Interface mutations in a minibinder against DNA polymerase III subunit theta

The starting design is an 80-residue helical minibinder that lays its first two helices against a largely helical face of its target, DNA polymerase III subunit theta. All structures and changes in binding described here are computed predictions, not laboratory measurements.

Target sequence: MKTNLAQLEQTEMDKVNVDLAAAGVAFKERYNMPVVAEAVEREQPEHLRAWFRERLIAHRLASVSLSRLPYEPKVK

Starting design: SMIELNVRLVNELIEQRKERVKEAKTLEEAKRLKDKGEDDVGNVILTLILEGASEETRREAGNRAKEVVREAEARIRALS

Predicted starting complex, target first:
Amino acid sequence: MKTNLAQLEQTEMDKVNVDLAAAGVAFKERYNMPVVAEAVEREQPEHLRAWFRERLIAHRLASVSLSRLPYEPKVK
Amino acid sequence: SMIELNVRLVNELIEQRKERVKEAKTLEEAKRLKDKGEDDVGNVILTLILEGASEETRREAGNRAKEVVREAEARIRALS
């Protein structure tokens, strides 16, 4: 397992890639940009779809918290 | 720590995307990678906010993601 460090890093990088996809959905939803969360989920590896859903919930909560404050993040 | 690992992996993923841009052989691929990179700028920043990364760390990662977009633009010009 330690001898498979590169494979372990790739597994974690796959989870980060899924996390970024979830952030993208939450972001687009927050700014009323076209997105279908279920379609993005279906693009994720099957074994990481539960992770995608978990991260989507977290990112949605984070984005709502920011919008409750007087300051909103700017996006180009 | 989990924060440090996640930051390192995000930065490594961004570097992998930059290398893929440099290797793009077609205009269509380079344009697709540019669009992906533009999405990444916001996605990286939002993800790192949730992970609790410092403002400096978020800025550095966001700037690294912007470099991918600039590389894709340059690649598009080279393939045009």
């Amino acid at each position: 397992m330690k001898t498979n460090l590169a494979q372990l890093e790739q597994t974690e990088m796959d989870k980060v890639n899924v996390d970024l996809a979830a952030a993208g959905v939450a972001f687009k939803e927050r700014y009323n940009m076209p997105v279908v969360a279920e379609a993005v989920e279906r693009e994720q590896p099957e074994h990481l779809r539960a992770w995608f859903r978990e991260r989507l919930i977290a990112h949605r909560l984070a984005s709502v918290s920011l919008s409750r404050l007087p300051y909103e993040p700017k996006v180009k | 720590s989990m924060i440090e690992l996640n930051v390192r992996l995000v930065n490594e993923l961004i570097e992998q995307r930059k290398e893929r841009v440099k290797e793009a052989k077609t205009l269509e691929e380079a344009k697709r990678l540019k669009d992906k990179g533009e999405d990444d700028v916001g996605n990286v920043i939002l993800t790192l906010i949730l992970e609790g990364a410092s403002e400096e760390t978020r800025r550095e990662a966001g700037n690294r993601a912007k470099e991918v977009v600039r590389e894709a633009e340059a690649r598009i010009r080279a393939l045009s």

On binder helix 1, Leu9 and Leu13 cover target Met13 and Val16, while Arg8 forms a salt bridge with target Glu9. On helix 2, Asn43, Leu46 and Thr47 gather around target Leu20 and Ala23, and Leu50 and Glu51 reach the target helix bearing Arg55 and His59. Each mutant is built on and compared with the baseline, the best design up to that point.

Asn43Leu + Thr47Asn comes out behind the starting design in the prediction. Both original side chains touch target Leu20, and Asn43 also hydrogen-bonds to the target backbone at Leu20 and Gly24. Leucine cannot make those bonds, but the mutant has no reliable placement, and neither mutation can be blamed alone.

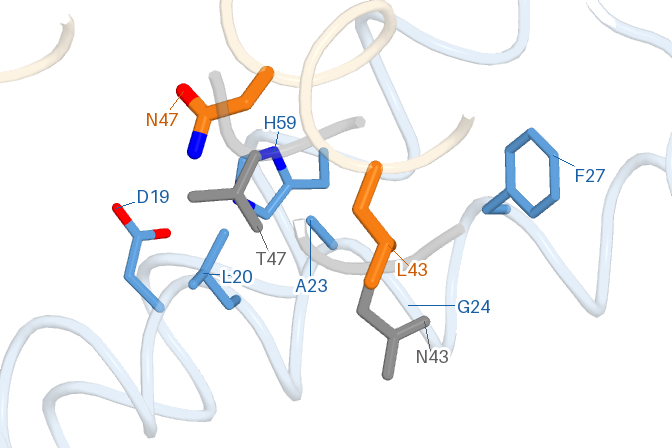
Asn43Leu + Thr47Asn near target Leu20, Ala23 and Gly24, with old side chains in gray, new ones in orange and target residues in blue. Dashes in these pictures mark polar contacts in a single prediction; only those that persist from model to model count as bonds in the text.

Leu46Phe is predicted to be about level with the baseline and is not kept. The leucine touches target Ala23, whereas the ring also reaches Ala26, Phe27, Ser63 and Leu66. Losses elsewhere may offset this spread: binder Asn43 gives up target Ala23 and its bond to Gly24, and binder Leu50 leaves target Ala58.

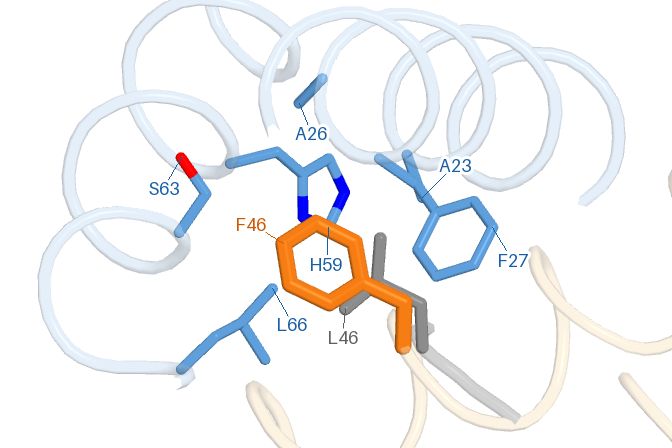
Leu46Phe among target Ala23, Ala26, Phe27, Ser63 and Leu66.

With Asn43Trp, the prediction falls behind. The model cannot place this mutant with confidence, plausibly because an indole is too bulky for a site where asparagine lies within hydrogen-bonding distance of the target backbone.

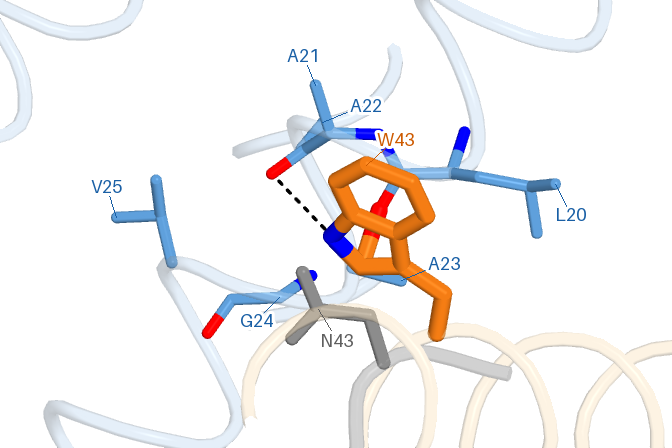
Asn43Trp beside target Leu20, Ala23 and Gly24.

Thr47Arg also trails the baseline. Threonine rests against target Leu20, and a long, charged side chain may be a poor partner for that nonpolar surface, although there is no dependable complex to confirm this.

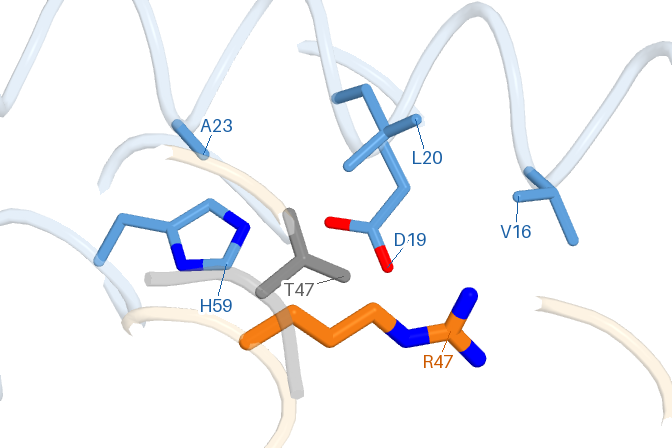
Thr47Arg with target Val16, Asp19 and Leu20.

The prediction puts Leu9Trp + Glu51Gln behind. In the baseline, Leu9 nestles against target Glu12, Met13 and Val16, and Glu51 pairs with target Arg55 while lying near the like-charged Asp19. The mutant's position is uncertain, and crowding by tryptophan, loss of the salt bridge or both could be responsible.

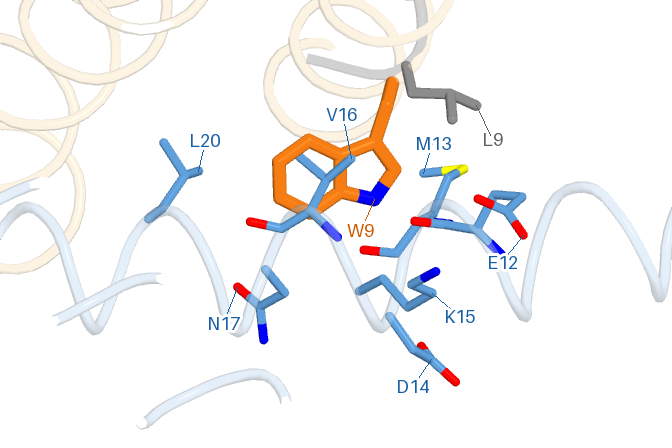
Leu9Trp, laid onto the earlier design's pose, near target Glu12, Met13 and Val16.

Arg8Thr + Gln16Trp comes out behind as well. Threonine removes the charge that pairs with target Glu9, while tryptophan puts a large ring where glutamine lies against target Met13. No convincing arrangement emerges, and the two effects cannot be separated.

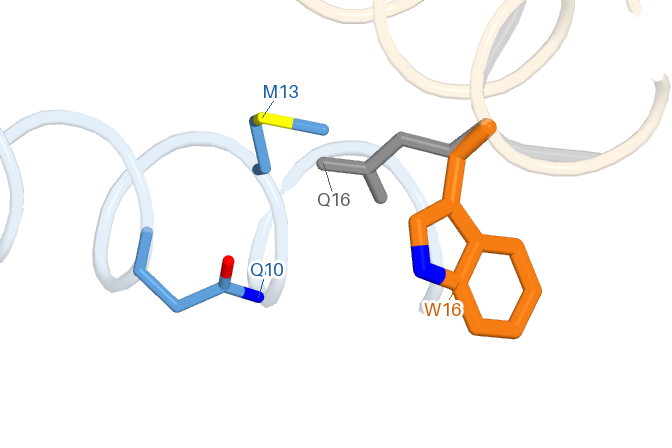
Gln16Trp, superimposed on the earlier design's pose, with target Gln10 and Met13.

Leu9Val + Asp39Ala loses ground in the prediction. Valine has less reach than leucine toward target Met13 and Val16, and alanine cannot keep the aspartate's salt bridge to target Lys28. Either could explain why the model no longer settles on a binding mode.

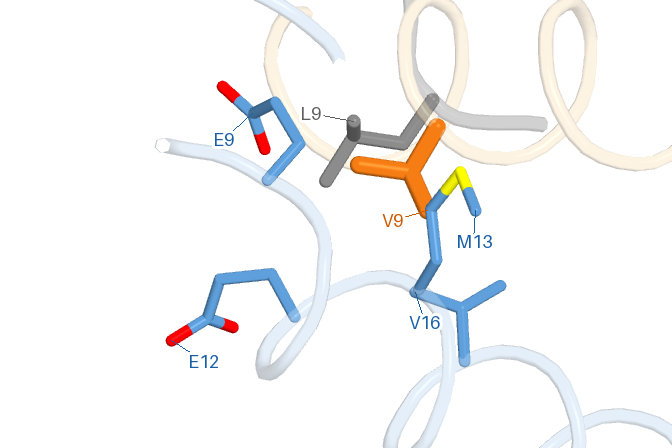
Leu9Val facing target Glu12, Met13 and Val16.

For Leu50Phe, the computed result is again behind the baseline. Leucine fits against target Ala58 and His59, where a broader, more rigid ring may be hard to accommodate. The mutant's own contacts are unresolved.

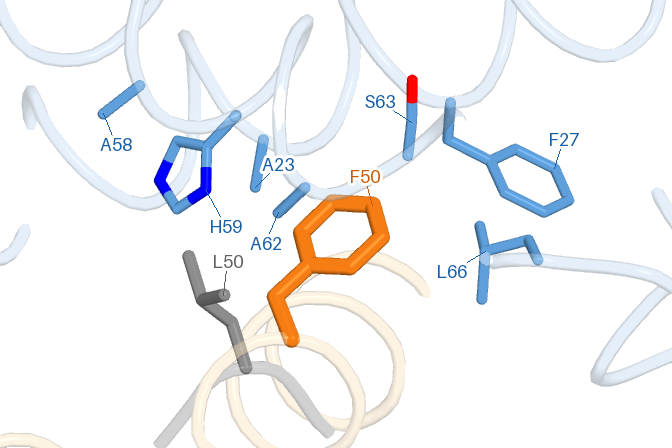
Leu50Phe near target Ala58, His59 and Ala62.

Thr47Phe comes out ahead in the prediction and becomes the baseline. Where threonine touches only target Leu20, phenylalanine spans Val16, Asp19 and Leu20 on neighbouring helical turns. Covering this largely nonpolar patch appears to outweigh the costs: binder Asn43 and Leu46 both lose target Ala23, and Asn43 loses its bond to target Gly24. The contrast with arginine suggests that the site favors hydrophobic bulk rather than size alone.

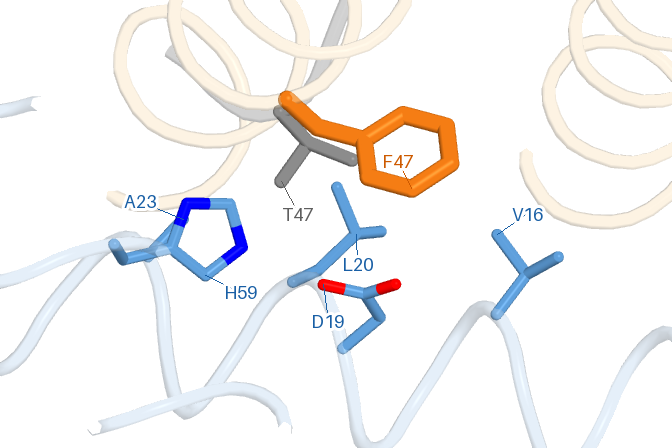
Thr47Phe against target Val16, Asp19 and Leu20.

On this baseline, Leu13Trp comes out far behind. Leucine sits against target Val16 and Asn17, and the mutant cannot be positioned reliably, which suggests that there is little room for an indole between these helices.

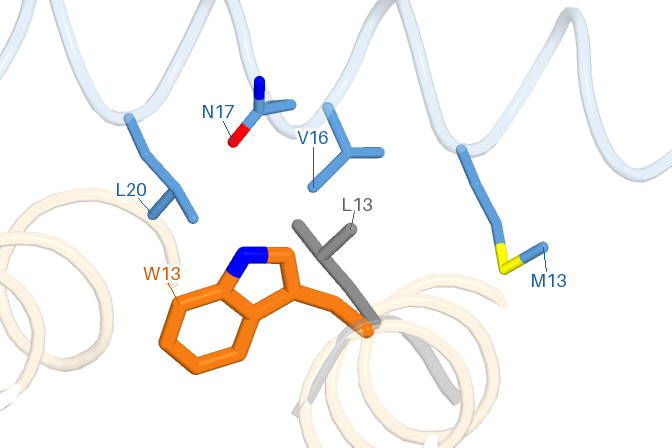
Leu13Trp, overlaid on the earlier design's pose, with target Met13, Val16 and Asn17.

Asn43Tyr likewise drops far behind in the prediction. Asparagine now simply rests on target Leu20, and tyrosine yields no trustworthy complex. As with leucine and tryptophan here, a larger, more hydrophobic side chain may obstruct the close approach of the helices.

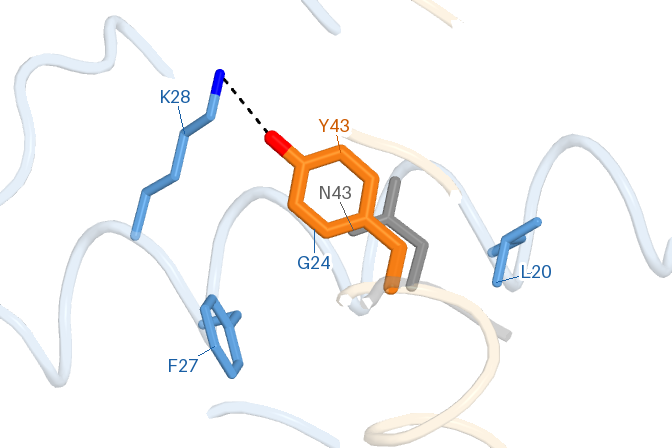
Asn43Tyr near target Leu20, Gly24 and Phe27.

Leu46Ile leaves the prediction essentially unchanged, so leucine stays. In this baseline it touches target Phe27. Isoleucine keeps that contact and adds target Pro70 and Tyr71, but again a wider reach from this position brings no evident benefit.

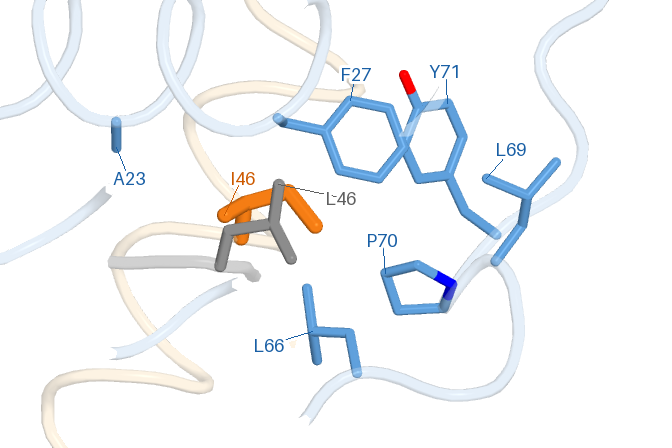
Leu46Ile with target Phe27, Pro70 and Tyr71.

Glu12Gly + Asp40Phe comes out far ahead in the prediction, and both mutations are carried forward. Binder Asp40 has no steady partner on the target, whereas Phe40 settles onto target Leu20. Glycine only grazes target Met13, on which the glutamate rests, and removes a negative charge that lies near target Glu9 in the starting design. The binder shifts, and its Arg17 loses a hydrogen bond to target Asn17. Added hydrophobic burial and reduced repulsion are both plausible causes, but neither mutation is tested alone.

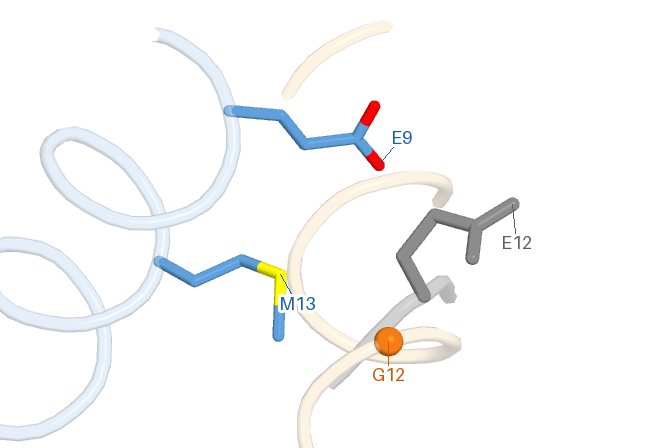
Glu12Gly opposite target Glu9 and Met13.

Leu13Phe + Lys66Arg falls far behind the new baseline. Binder Leu13 lies among target Met13, Val16 and Asn17, while Lys66, on helix 3, only brushes target Val75. The mutant has no well-defined placement. Crowding at position 13 would agree with the tryptophan result, though a contribution from the arginine cannot be excluded.

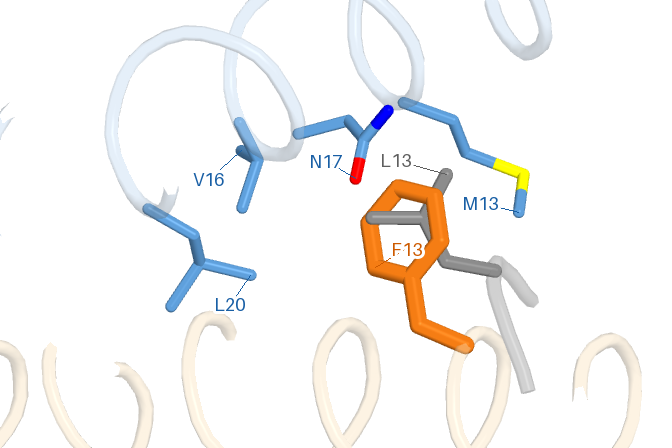
Leu13Phe among target Met13, Val16 and Asn17.

The prediction places Leu46Ala far ahead, and it joins the baseline. Alanine still touches target Phe27, and the changes appear in its neighbours: binder Phe47 trades target Val16 for Ala23 and His59, and binder Ile49 gains target Phe27. The small side chain probably lets helix 2 seat more snugly than leucine, isoleucine or phenylalanine allows.

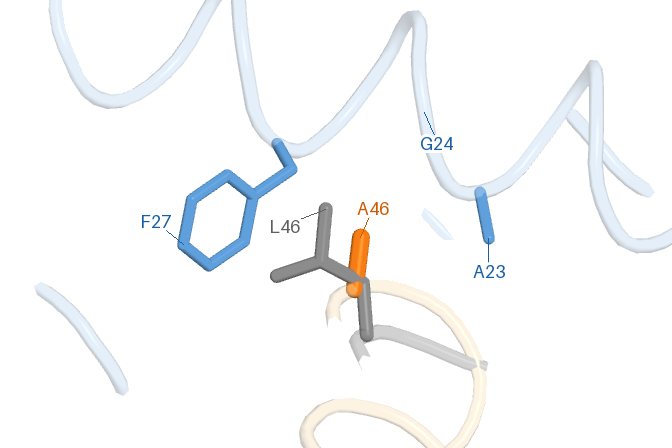
Leu46Ala beside target Ala23, Gly24 and Phe27.

Gln16Glu comes out about even and is not adopted. Both side chains hydrogen-bond to target Gln10 and lie against Met13, so their shared shape and ability to accept a hydrogen bond seem to matter more than charge.

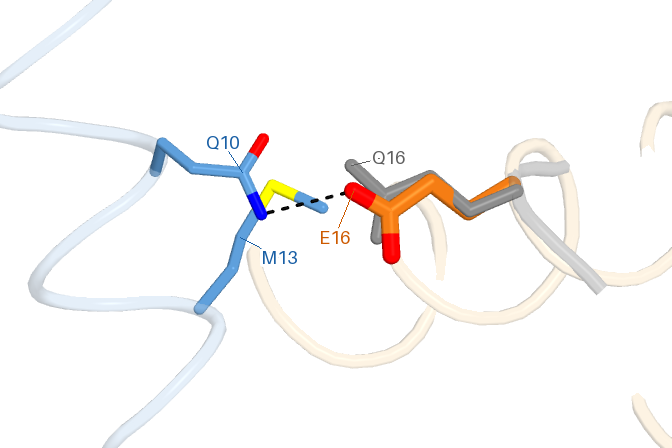
Gln16Glu with target Gln10 and Met13.

Gly12Trp lands far behind in the prediction. Unlike glycine, which hardly meets target Met13, the indole lies across both Glu9 and Met13, and binder Arg17 regains its bond to target Asn17. However, binder Arg8 loses its salt bridge to target Glu9, and binder Leu9 loses target Met13. The ring apparently displaces more useful interactions than it supplies.

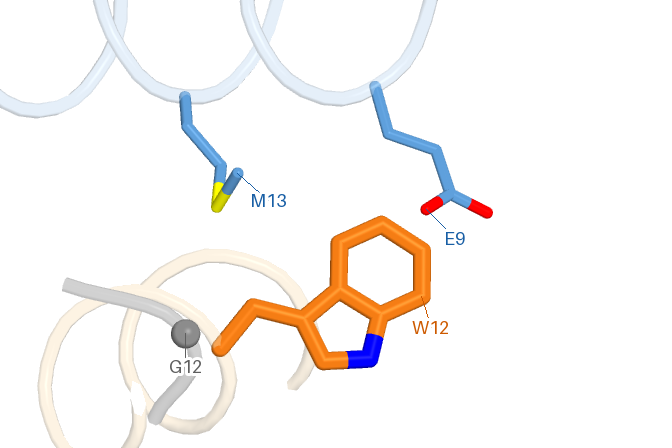
Gly12Trp against target Glu9 and Met13.

The best design of the series is Glu12Gly + Asp40Phe + Leu46Ala + Thr47Phe, which comes out far ahead of the start in the prediction and has a confidently modelled interface.

Final design: SMIELNVRLVNGLIEQRKERVKEAKTLEEAKRLKDKGEDFVGNVIAFLILEGASEETRREAGNRAKEVVREAEARIRALS

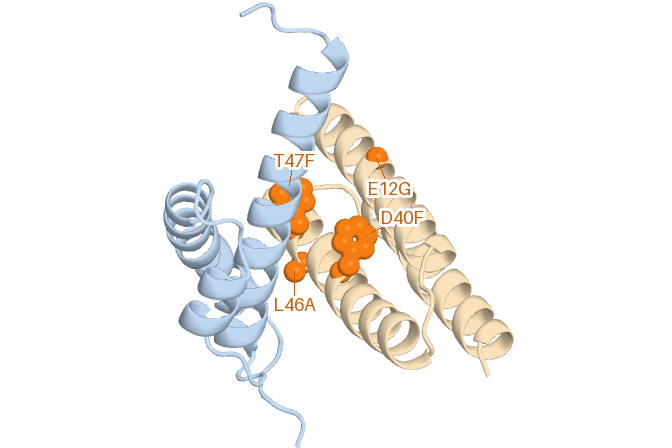
The final complex, with the target in pale blue, the binder in pale orange and side chains that differ from the start as orange spheres.

The predictions favor a binder that covers the target's nonpolar stripe, from Met13 through Val16, Leu20 and Ala23 to Phe27, with side chains sized to each site. On binder helix 2, this means an aromatic ring at position 47, across target Asp19, Leu20, Ala23 and His59, and a small residue at 46, which shares target Phe27 with Ile49. Binder Phe40, favored together with Gly12, joins Val44 and a compact Asn43 around target Leu20, while Leu50 lies along the target helix from His59 to Leu66.

On helix 1, the predictions favor leucines at 9 and 13 over target Met13 and Val16, little bulk at 12, and glutamine or glutamate at 16 to bond with target Gln10. The salt bridges from binder Arg8 to target Glu9 and from binder Glu51 to target Arg55 seem worth keeping, although neither is tested in isolation. The choices to avoid are aromatic rings at binder positions 12, 13, 43 and 50, and arginine at 47.